# Editing a minibinder against a bacterial BolA protein

The starting design was a 71-residue minibinder that laid two helices against its target, a bacterial transcriptional regulator of the BolA protein family. All structures and binding effects here were computed, not measured, and may be mistaken.

Target sequence: MAMQAQEIEDLIRAEFPNAKITITDLAGDGNHYAAEVIDESFKGKNRVQQQRAVYAALKGKMDGSNGELHALALTTKAPD

Starting binder: SNDDDDDSEAARNARIIRILRGMIAFLRRQIRIFRREGAEGGGDDRRAAARLVRFEDRFIASADRLERRLQ

Predicted structure:
């Protein structure tokens, strides 16, 4: 069963309570998402470190043959 | 009729293909960045880059499948 945009946002917000989070269902099919996450905790981290932290918040739902999140294009950055 | 429905679906699918192709280009750029930074960062960075490649492949497969429907 495909993961809904609100579920993705909820998981990220649980780990980053003050983040600015934007989730877009690119094809309207629950399978192709773009996400932007802007959070204070990303200051001083490179993009790999930032994305690793966000993927950890998704708690493995992207992994394996039954991964609920099929495809994600993730952008992360620190706030200005 | 089927023809009307097919034309509307084709127009919708063409729009989605353009969006997916844009995301493929974005992911290719991110993979390049991650490989450059990841060469300095070790195994966790390699897993992160591999994840991006898997996502790019899935966007490509979906876009290719929709393109075949337009033919």
């Amino acid at each position: 069963m495909a993961m809904q945009a609100q579920e993705i946002e909820d998981l990220i917000r649980a780990e980053f309570p003050n983040a600015k989070i934007t989730i877009t269902d690119l094809a309207g099919d629950g399978n192709h998402y773009a996400a932007e996450v802007i959070d204070e905790s990303f200051k001083g981290k490179n993009r790999v470190q930032q994305q690793r932290a966000v993927y950890a918040a998704l708690k493995g739902k992207m992994d394996g043959s039954n991964g609920e999140l099929h495809a994600l294009a993730l952008t992360t950055k620190a706030p200005d | 009729s089927n023809d009307d429905d097919d034309d509307s679906e084709a127009a919708r699918n063409a729009r989605i293909i353009r969006i997916l192709r844009g995301m493929i280009a974005f992911l290719r750029r991110q993979i390049r960045i991650f490989r450059r930074e990841g060469a300095e960062g070790g195994g966790d960075d390699r897993r992160a880059a591999a994840r991006l490649v898997r996502f790019e492949d899935r966007f490509i497969a979906s876009a290719d499948r929709l393109e075949r429907r337009l033919q």

Along the binder's first helix, Ile16, Ile19 and Leu20 met target Ala27, Leu26 and His32, respectively. Binder Met23, Phe26 and Leu27 gathered around Ala73 on a target strand, while binder Phe34 reached a target helix at Arg47, Val48 and Gln51.

On the second helix, Asp44 formed a salt bridge with target Arg52, and Arg51 leaned on target Tyr55 and Met62. Binder Phe55, Arg58 and Phe59 covered the target from His70 to Ala73, and binder Ser62 hydrogen-bonded to target His32. Each trial edited the best binder so far, called the reference, which was initially this design.

## Trial 1: F26V/S62R

Binder Phe26 rested on target Ala73, and Ser62 hydrogen-bonded to target His32. With F26V/S62R, the binder's predicted hold loosened, and the edits were dropped. No reliable pose emerged. Valine may have covered the strand poorly, or arginine may have crowded the histidine.

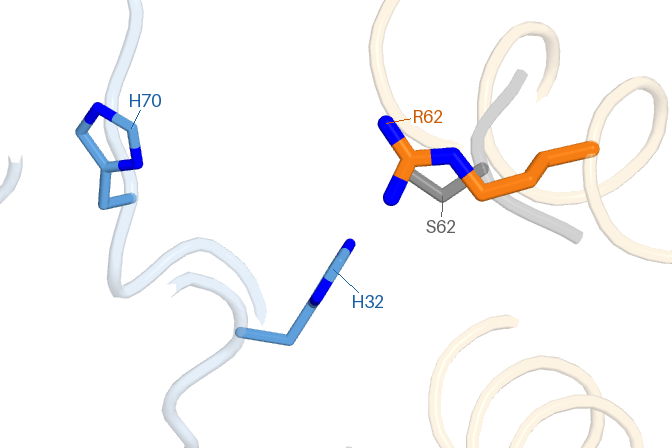
S62R is shown near target His32 and His70, with the old side chain gray, the new one orange and target residues blue. Each close-up shows one of several predicted models, with close polar atoms joined by dashes; the discussion ignores those that don't recur across predictions.

## Trial 2: I33V/R58A

Binder Ile33 grazed target Arg47, while Arg58 lay against target His70 and hydrogen-bonded to its backbone. Predicted affinity for I33V/R58A was essentially unaltered, so the reference stayed. Valine still grazed Arg47, and alanine only brushed target His32 and Ala71, suggesting that the hydrogen bond was dispensable in this pose.

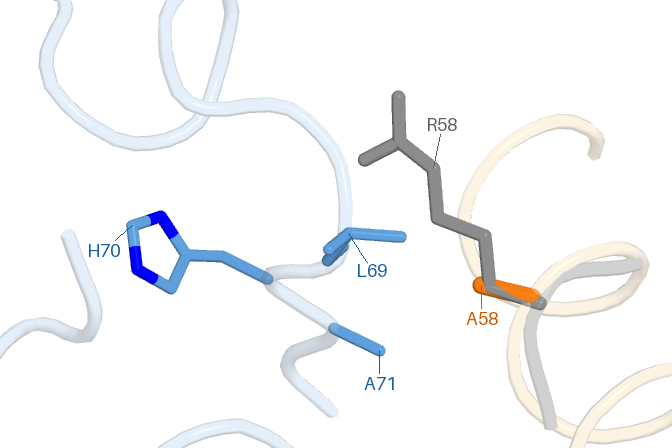
R58A is shown beside target Leu69, His70 and Ala71.

## Trial 3: L27I/R51N

Binder Leu27 touched target Ala73, and Arg51 lay across target Tyr55 and Met62. L27I/R51N was predicted to be a wash and was not kept. Isoleucine retained Ala73 and asparagine retained Met62, although the salt bridge from binder Asp44 disappeared, as did binder Phe59's contact with Ala73. Binder Ala48 picked up target Tyr55, perhaps compensating.

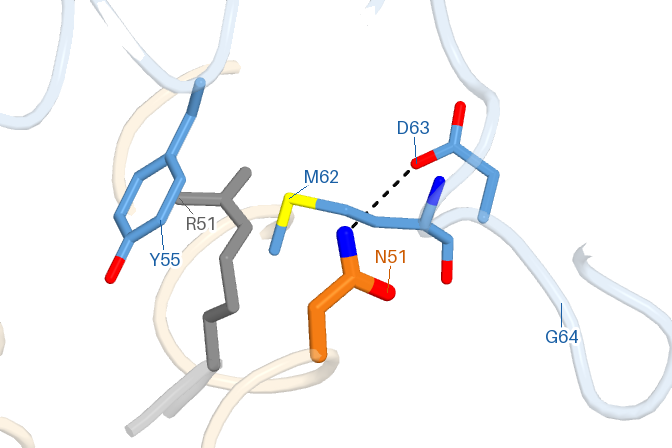
R51N appears with target Tyr55, Met62, Asp63 and Gly64.

## Trial 4: F26V/F55M

Binder Phe26 covered target Ala73, while Phe55 nestled among target Met62, His70, Ala71 and Leu72. Once F26V/F55M was introduced, binding was expected to weaken, and the pair was discarded. The binder could not be placed with confidence. Removing an aromatic ring from each helix plausibly cost too much packing.

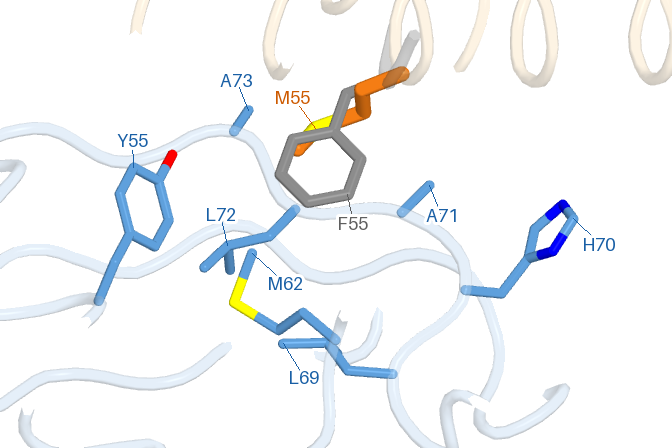
F55M is laid onto the earlier pose, near target Tyr55, Met62 and Leu69 through Ala73.

## Trial 5: D45L/F59D

Binder Asp45 just reached target Val48, whereas Phe59 contacted target Leu26, His32, Ala71 and Ala73. Given D45L/F59D, the model expected diminished binding, and the reference stood. The pose was uncertain. Burying a carboxylate on that largely nonpolar patch would probably be costly, though the leucine may also have contributed.

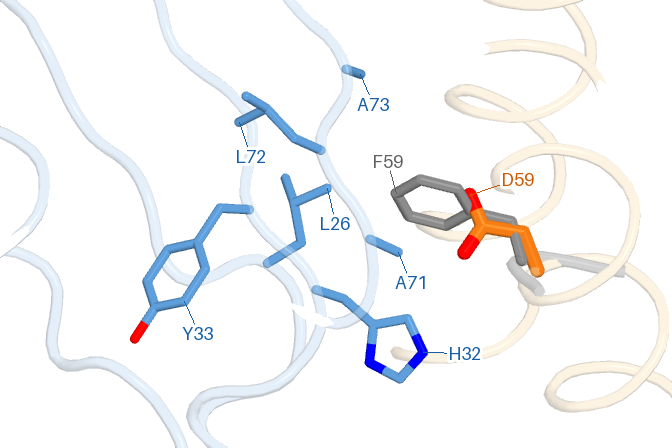
F59D is laid onto the earlier pose, near target Leu26, His32, Tyr33 and Ala71 through Ala73.

## Trial 6: F34E/R51Y

Binder Phe34 sat against target Arg47, Val48 and Gln51, and Arg51 against target Tyr55 and Met62. Relative to the reference, F34E/R51Y was predicted to be detrimental and was set aside. No dependable pose resulted. Glutamate may have been a poor substitute for the ring's broad surface, despite the nearby target arginine, but the tyrosine's share was unresolved.

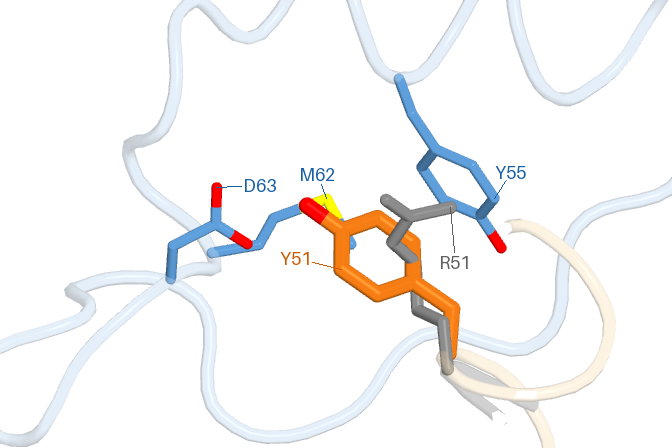
R51Y is laid onto the earlier pose beside target Tyr55, Met62 and Asp63.

## Trial 7: I33T/E37D

Late in the binder's first helix, Ile33 skimmed target Arg47, and Glu37 skimmed target Asn46 and Val48. With I33T/E37D, the modelled hold was about unchanged, and neither edit was retained. Both shorter residues lacked steady contacts, and binder Arg51 left target Met62. These contacts apparently mattered little in the starting pose.

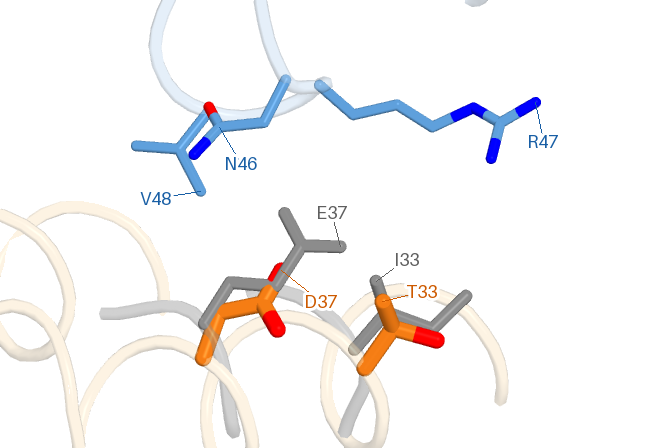
I33T/E37D is shown with target Asn46, Arg47 and Val48.

## Trial 8: D6P/F59L

Asp6, in a binder loop, had no steady partner, while Phe59 lay on target Leu26, His32, Ala71 and Ala73. Predicted affinity for D6P/F59L was greatly improved, and this became the reference.

The pose shifted, putting Leu59 on target Leu69 and Ala71. Binder Met23 gained target Ala71, and Glu37 now met target Asn46 and hydrogen-bonded to the backbone of target Arg47. Binder Asp44, Arg51 and Phe55 gave up their links to target Arg52, Met62 and His70, respectively. The reseating probably explained the gain, but either a stiffer loop or a smaller interface residue could have prompted it.

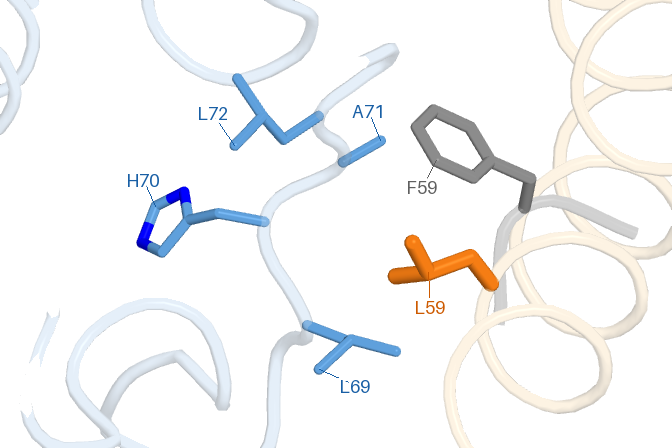
F59L is shown near target Leu69 through Leu72, with the old binder laid onto the new pose.

## Trial 9: L52M

Leu52, on the binder's second helix, fitted against the target helix at Val48, Gln51 and Tyr55. L52M was predicted to be a major setback, so leucine stayed. Methionine kept those partners and added target Arg52, so the contacts did not explain the result. Perhaps branched leucine fitted with less conformational cost than flexible methionine.

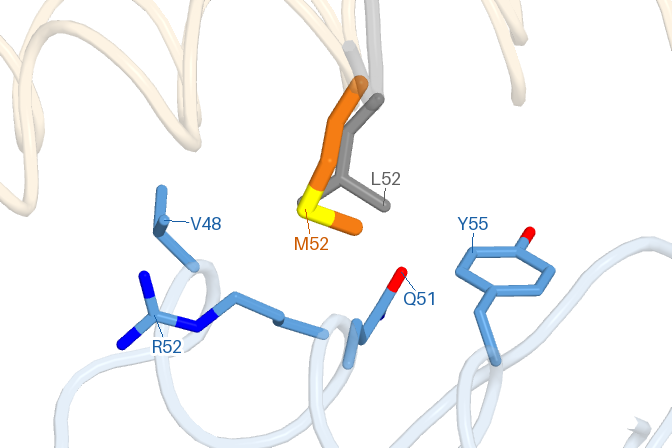
L52M is shown against target Val48, Gln51, Arg52 and Tyr55.

## Trial 10: E37M

Binder Glu37 lay against target Asn46 and Arg47 and hydrogen-bonded to the backbone of target Arg47 and Val48. Once E37M was introduced, binding was expected to weaken sharply, and glutamate was retained. There was no trustworthy pose. The carboxylate probably capped exposed backbone NH groups at the start of the target helix, a job methionine cannot do.

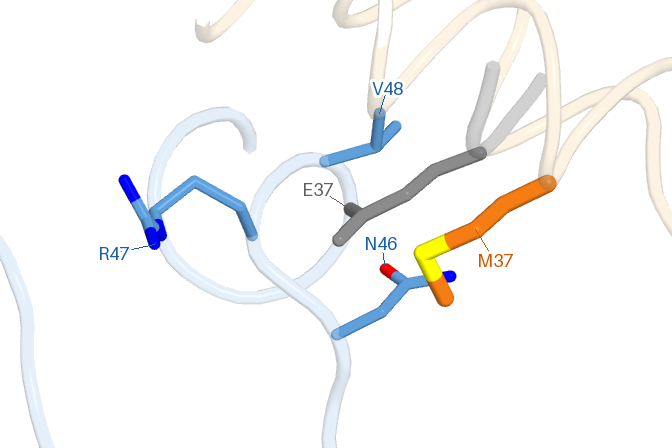
E37M is laid onto the earlier pose beside target Asn46, Arg47 and Val48.

## Trial 11: F26M/Q30E

Binder Phe26 covered target Ala73 and Leu74, while Gln30 hydrogen-bonded to target Gln51 and the Leu74 backbone. Given F26M/Q30E, the model expected greatly diminished binding, and both edits were dropped. Placement became unreliable. Glutamate lacks glutamine's hydrogen-bond donor, which may have broken the bridge between target helix and strand, and losing the ring could also have hurt.

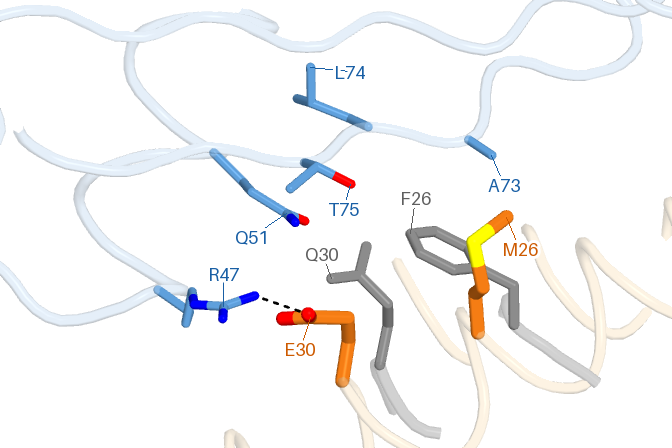
F26M/Q30E appears with target Arg47, Gln51 and Ala73 through Thr75.

## Trial 12: Q30H/D45Q

Binder Gln30 bridged target Gln51 and Leu74, and Asp45 hydrogen-bonded to target Asn46 and Gln49. Relative to the reference, Q30H/D45Q was predicted to be strongly detrimental and was rejected. No convincing pose was found. Both replacements can form hydrogen bonds, so exact reach or charge probably mattered at one site or both.

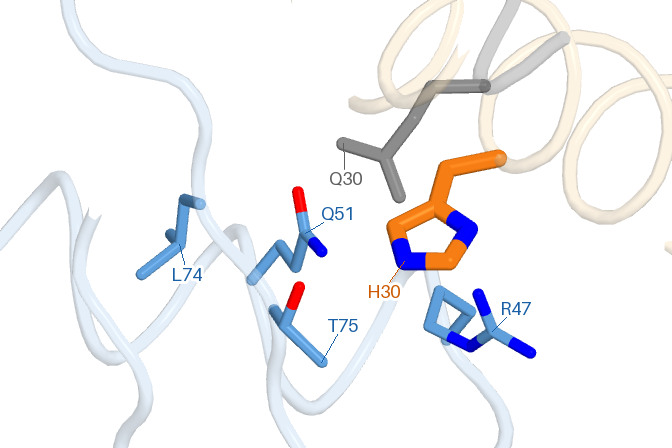
Q30H is laid onto the earlier pose among target Arg47, Gln51, Leu74 and Thr75.

## Trial 13: F34R/E37Q

Binder Phe34 covered target Arg47, Val48 and Gln51, beside the backbone hydrogen bonds made by binder Glu37. With F34R/E37Q, the predicted hold loosened drastically, and the reference stood. The binder adopted a different pose in which neither new residue had a steady partner. Adding positive charge and removing negative charge near target Arg47 may have disfavored the previous seating.

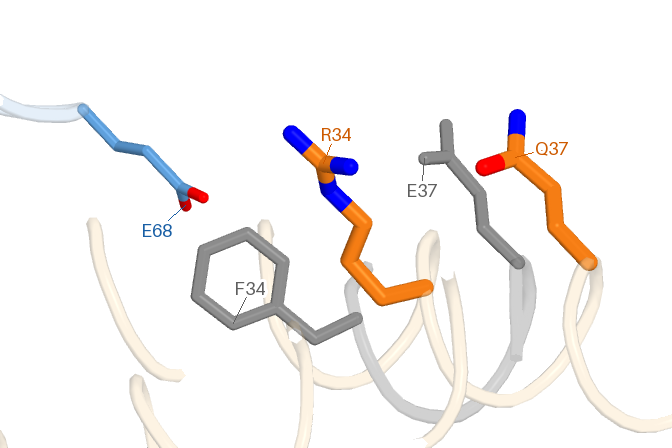
F34R/E37Q is shown with target Glu68, the old binder laid onto the new pose.

## Trial 14: G22S/F55R

Gly22, in the binder's first helix, had no steady target contact, and Phe55 now rested on target Tyr55. Predicted affinity for G22S/F55R was improved, and both edits entered the reference.

Arg55 kept the tyrosine contact and added a salt bridge to target Asp63, although binder Leu20 and Met23 lost target His32 and Ala71, respectively. Arginine plausibly suited this spot because its long chain can pack while its tip pairs with an acid. Ser22 found no partner but might have steadied the helix, so the credit could not be divided.

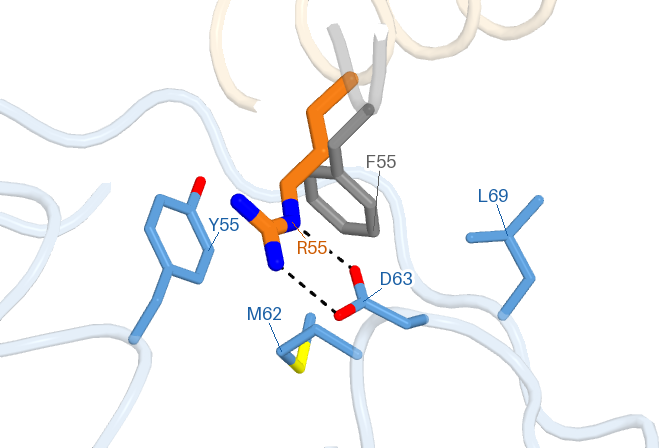
F55R is shown among target Tyr55, Met62, Asp63 and Leu69.

## Trial 15: D45L

Binder Asp45 hydrogen-bonded to target Asn46 and Gln49, also resting against the latter. D45L was predicted to be a severe setback and was discarded. The pose could not be established. Leucine cannot make those side-chain bonds, which likely explained the loss and suggested that this edit could have contributed in trial 5, albeit in another pose.

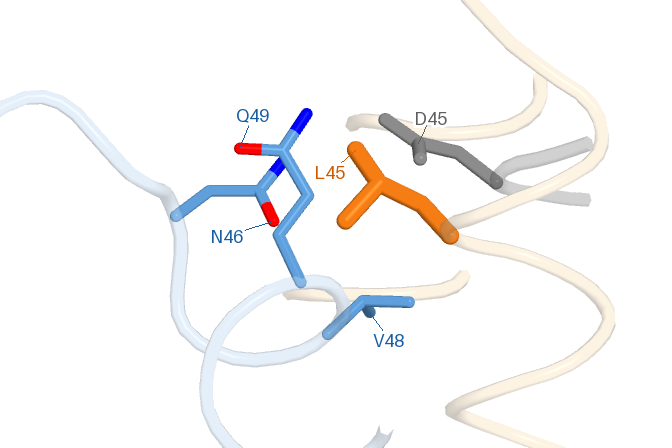
D45L is laid onto the earlier pose near target Asn46, Val48 and Gln49.

## Trial 16: Q30R/R58E

Binder Gln30 linked target Gln51 and Leu74, while Arg58 brushed target Asp63 and Leu69. Once Q30R/R58E was introduced, binding was expected to weaken greatly, and neither edit was kept. Arg30 preserved the Leu74 backbone bond but not the one to Gln51, and Glu58 had no steady partner. Binder Leu27 lost target Ala73, and binder Asp45 lost its bond to target Asn46. The longer arginine may have disturbed the polar network, or target Asp63 may have repelled the glutamate.

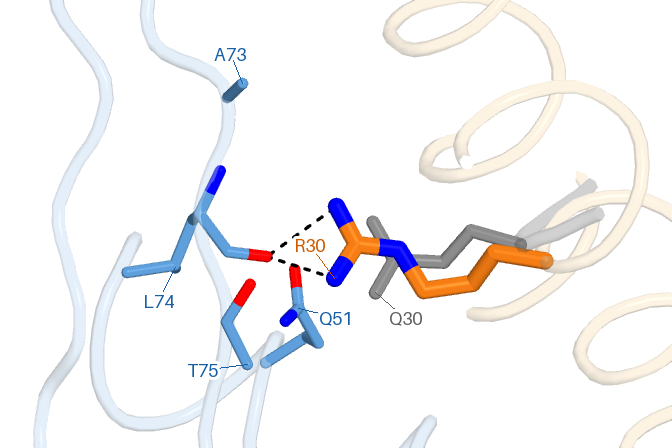
Q30R appears with target Gln51 and Ala73 through Thr75.

## Trial 17: L27Y/G38R

Binder Leu27 sat on target Ala73, and Gly38 lay just within reach of target Val48. Given L27Y/G38R, the model expected much diminished binding, leaving the reference in place. No credible pose remained. Both edits added bulk to the first helix, and either might have obstructed its close approach.

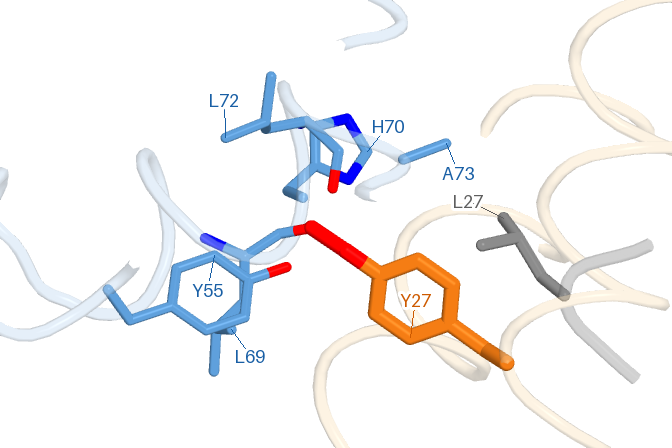
L27Y is shown near target Tyr55, Leu69, His70, Leu72 and Ala73.

## Trial 18: I33Q/D44S

Binder Ile33 leaned on target Arg47, while Asp44 only grazed target Arg52. Relative to the reference, I33Q/D44S was predicted to be detrimental and was dropped. Gln33 still met Arg47, and Ser44 hydrogen-bonded to Arg52, but binder Asp45 lost its packing against target Gln49. The new bond may not have repaid that loss, or the removal of negative charge near the arginine.

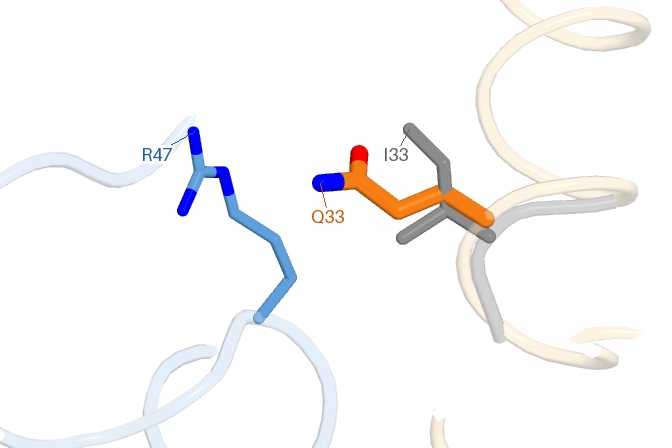
I33Q is shown beside target Arg47.

## Trial 19: L59F

Binder Leu59 now touched target Ala71 and Leu72. With L59F, which restored the starting residue, the predicted hold tightened, and the edit was kept. Phenylalanine retained both partners and added target Tyr55 and His70. In the shifted pose, the ring apparently filled space that leucine could not, so trial 8 had not shown a general preference for leucine.

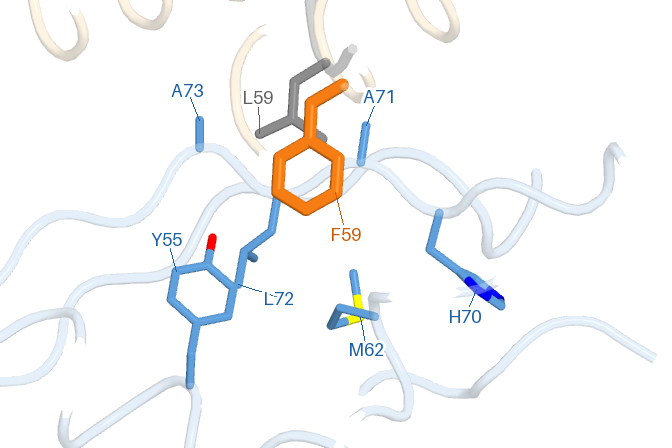
L59F is shown among target Tyr55, Met62 and His70 through Ala73.

## What this target wants from a binder

The best design overall carried D6P/G22S/F55R and was predicted to bind far better than the start, with a confidently modelled interface.

Final binder: SNDDDPDSEAARNARIIRILRSMIAFLRRQIRIFRREGAEGGGDDRRAAARLVRREDRFIASADRLERRLQ

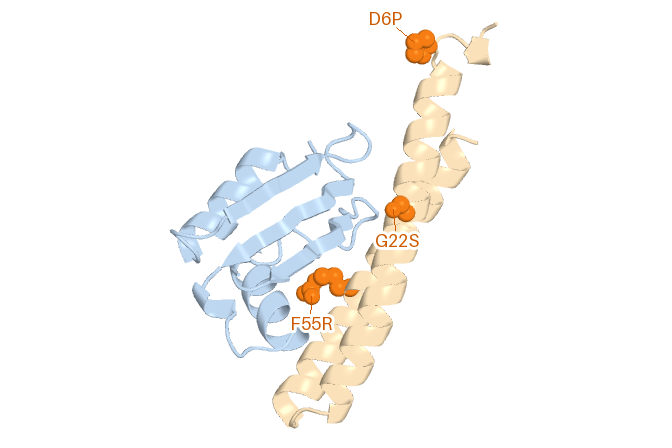
The final complex is shown with the target pale blue, the binder pale orange and side chains that differ from the start as orange spheres.

The predictions favored a hydrophobic center, with binder Met23, Phe26 and Leu27 around target Ala73, Phe34 and Leu52 against the target helix, and an aromatic Phe59 reaching target Tyr55 and His70 through Leu72. Single edits supported leucine over methionine at binder position 52 and, in the final setting, phenylalanine over leucine at 59.

Around that center, they favored precisely placed polar groups. The evidence was clearest for the binder's acidic Glu37 and Asp45 at the start of the target helix. Paired edits also pointed to binder Gln30, bridging target Gln51 and Leu74, and binder Arg55, pairing with target Asp63, which binder Arg58 also engaged in the final model. Binder Pro6 and Ser22 accompanied gains but were never tested alone.

The predictions argued against replacing those acids with hydrophobic residues and, less directly, against charge at binder positions 34 and 59, smaller side chains at 26, or extra bulk at 27 and 38. These preferences depended on the pose, since Glu37 looked dispensable before the binder shifted and proved hard to replace afterward.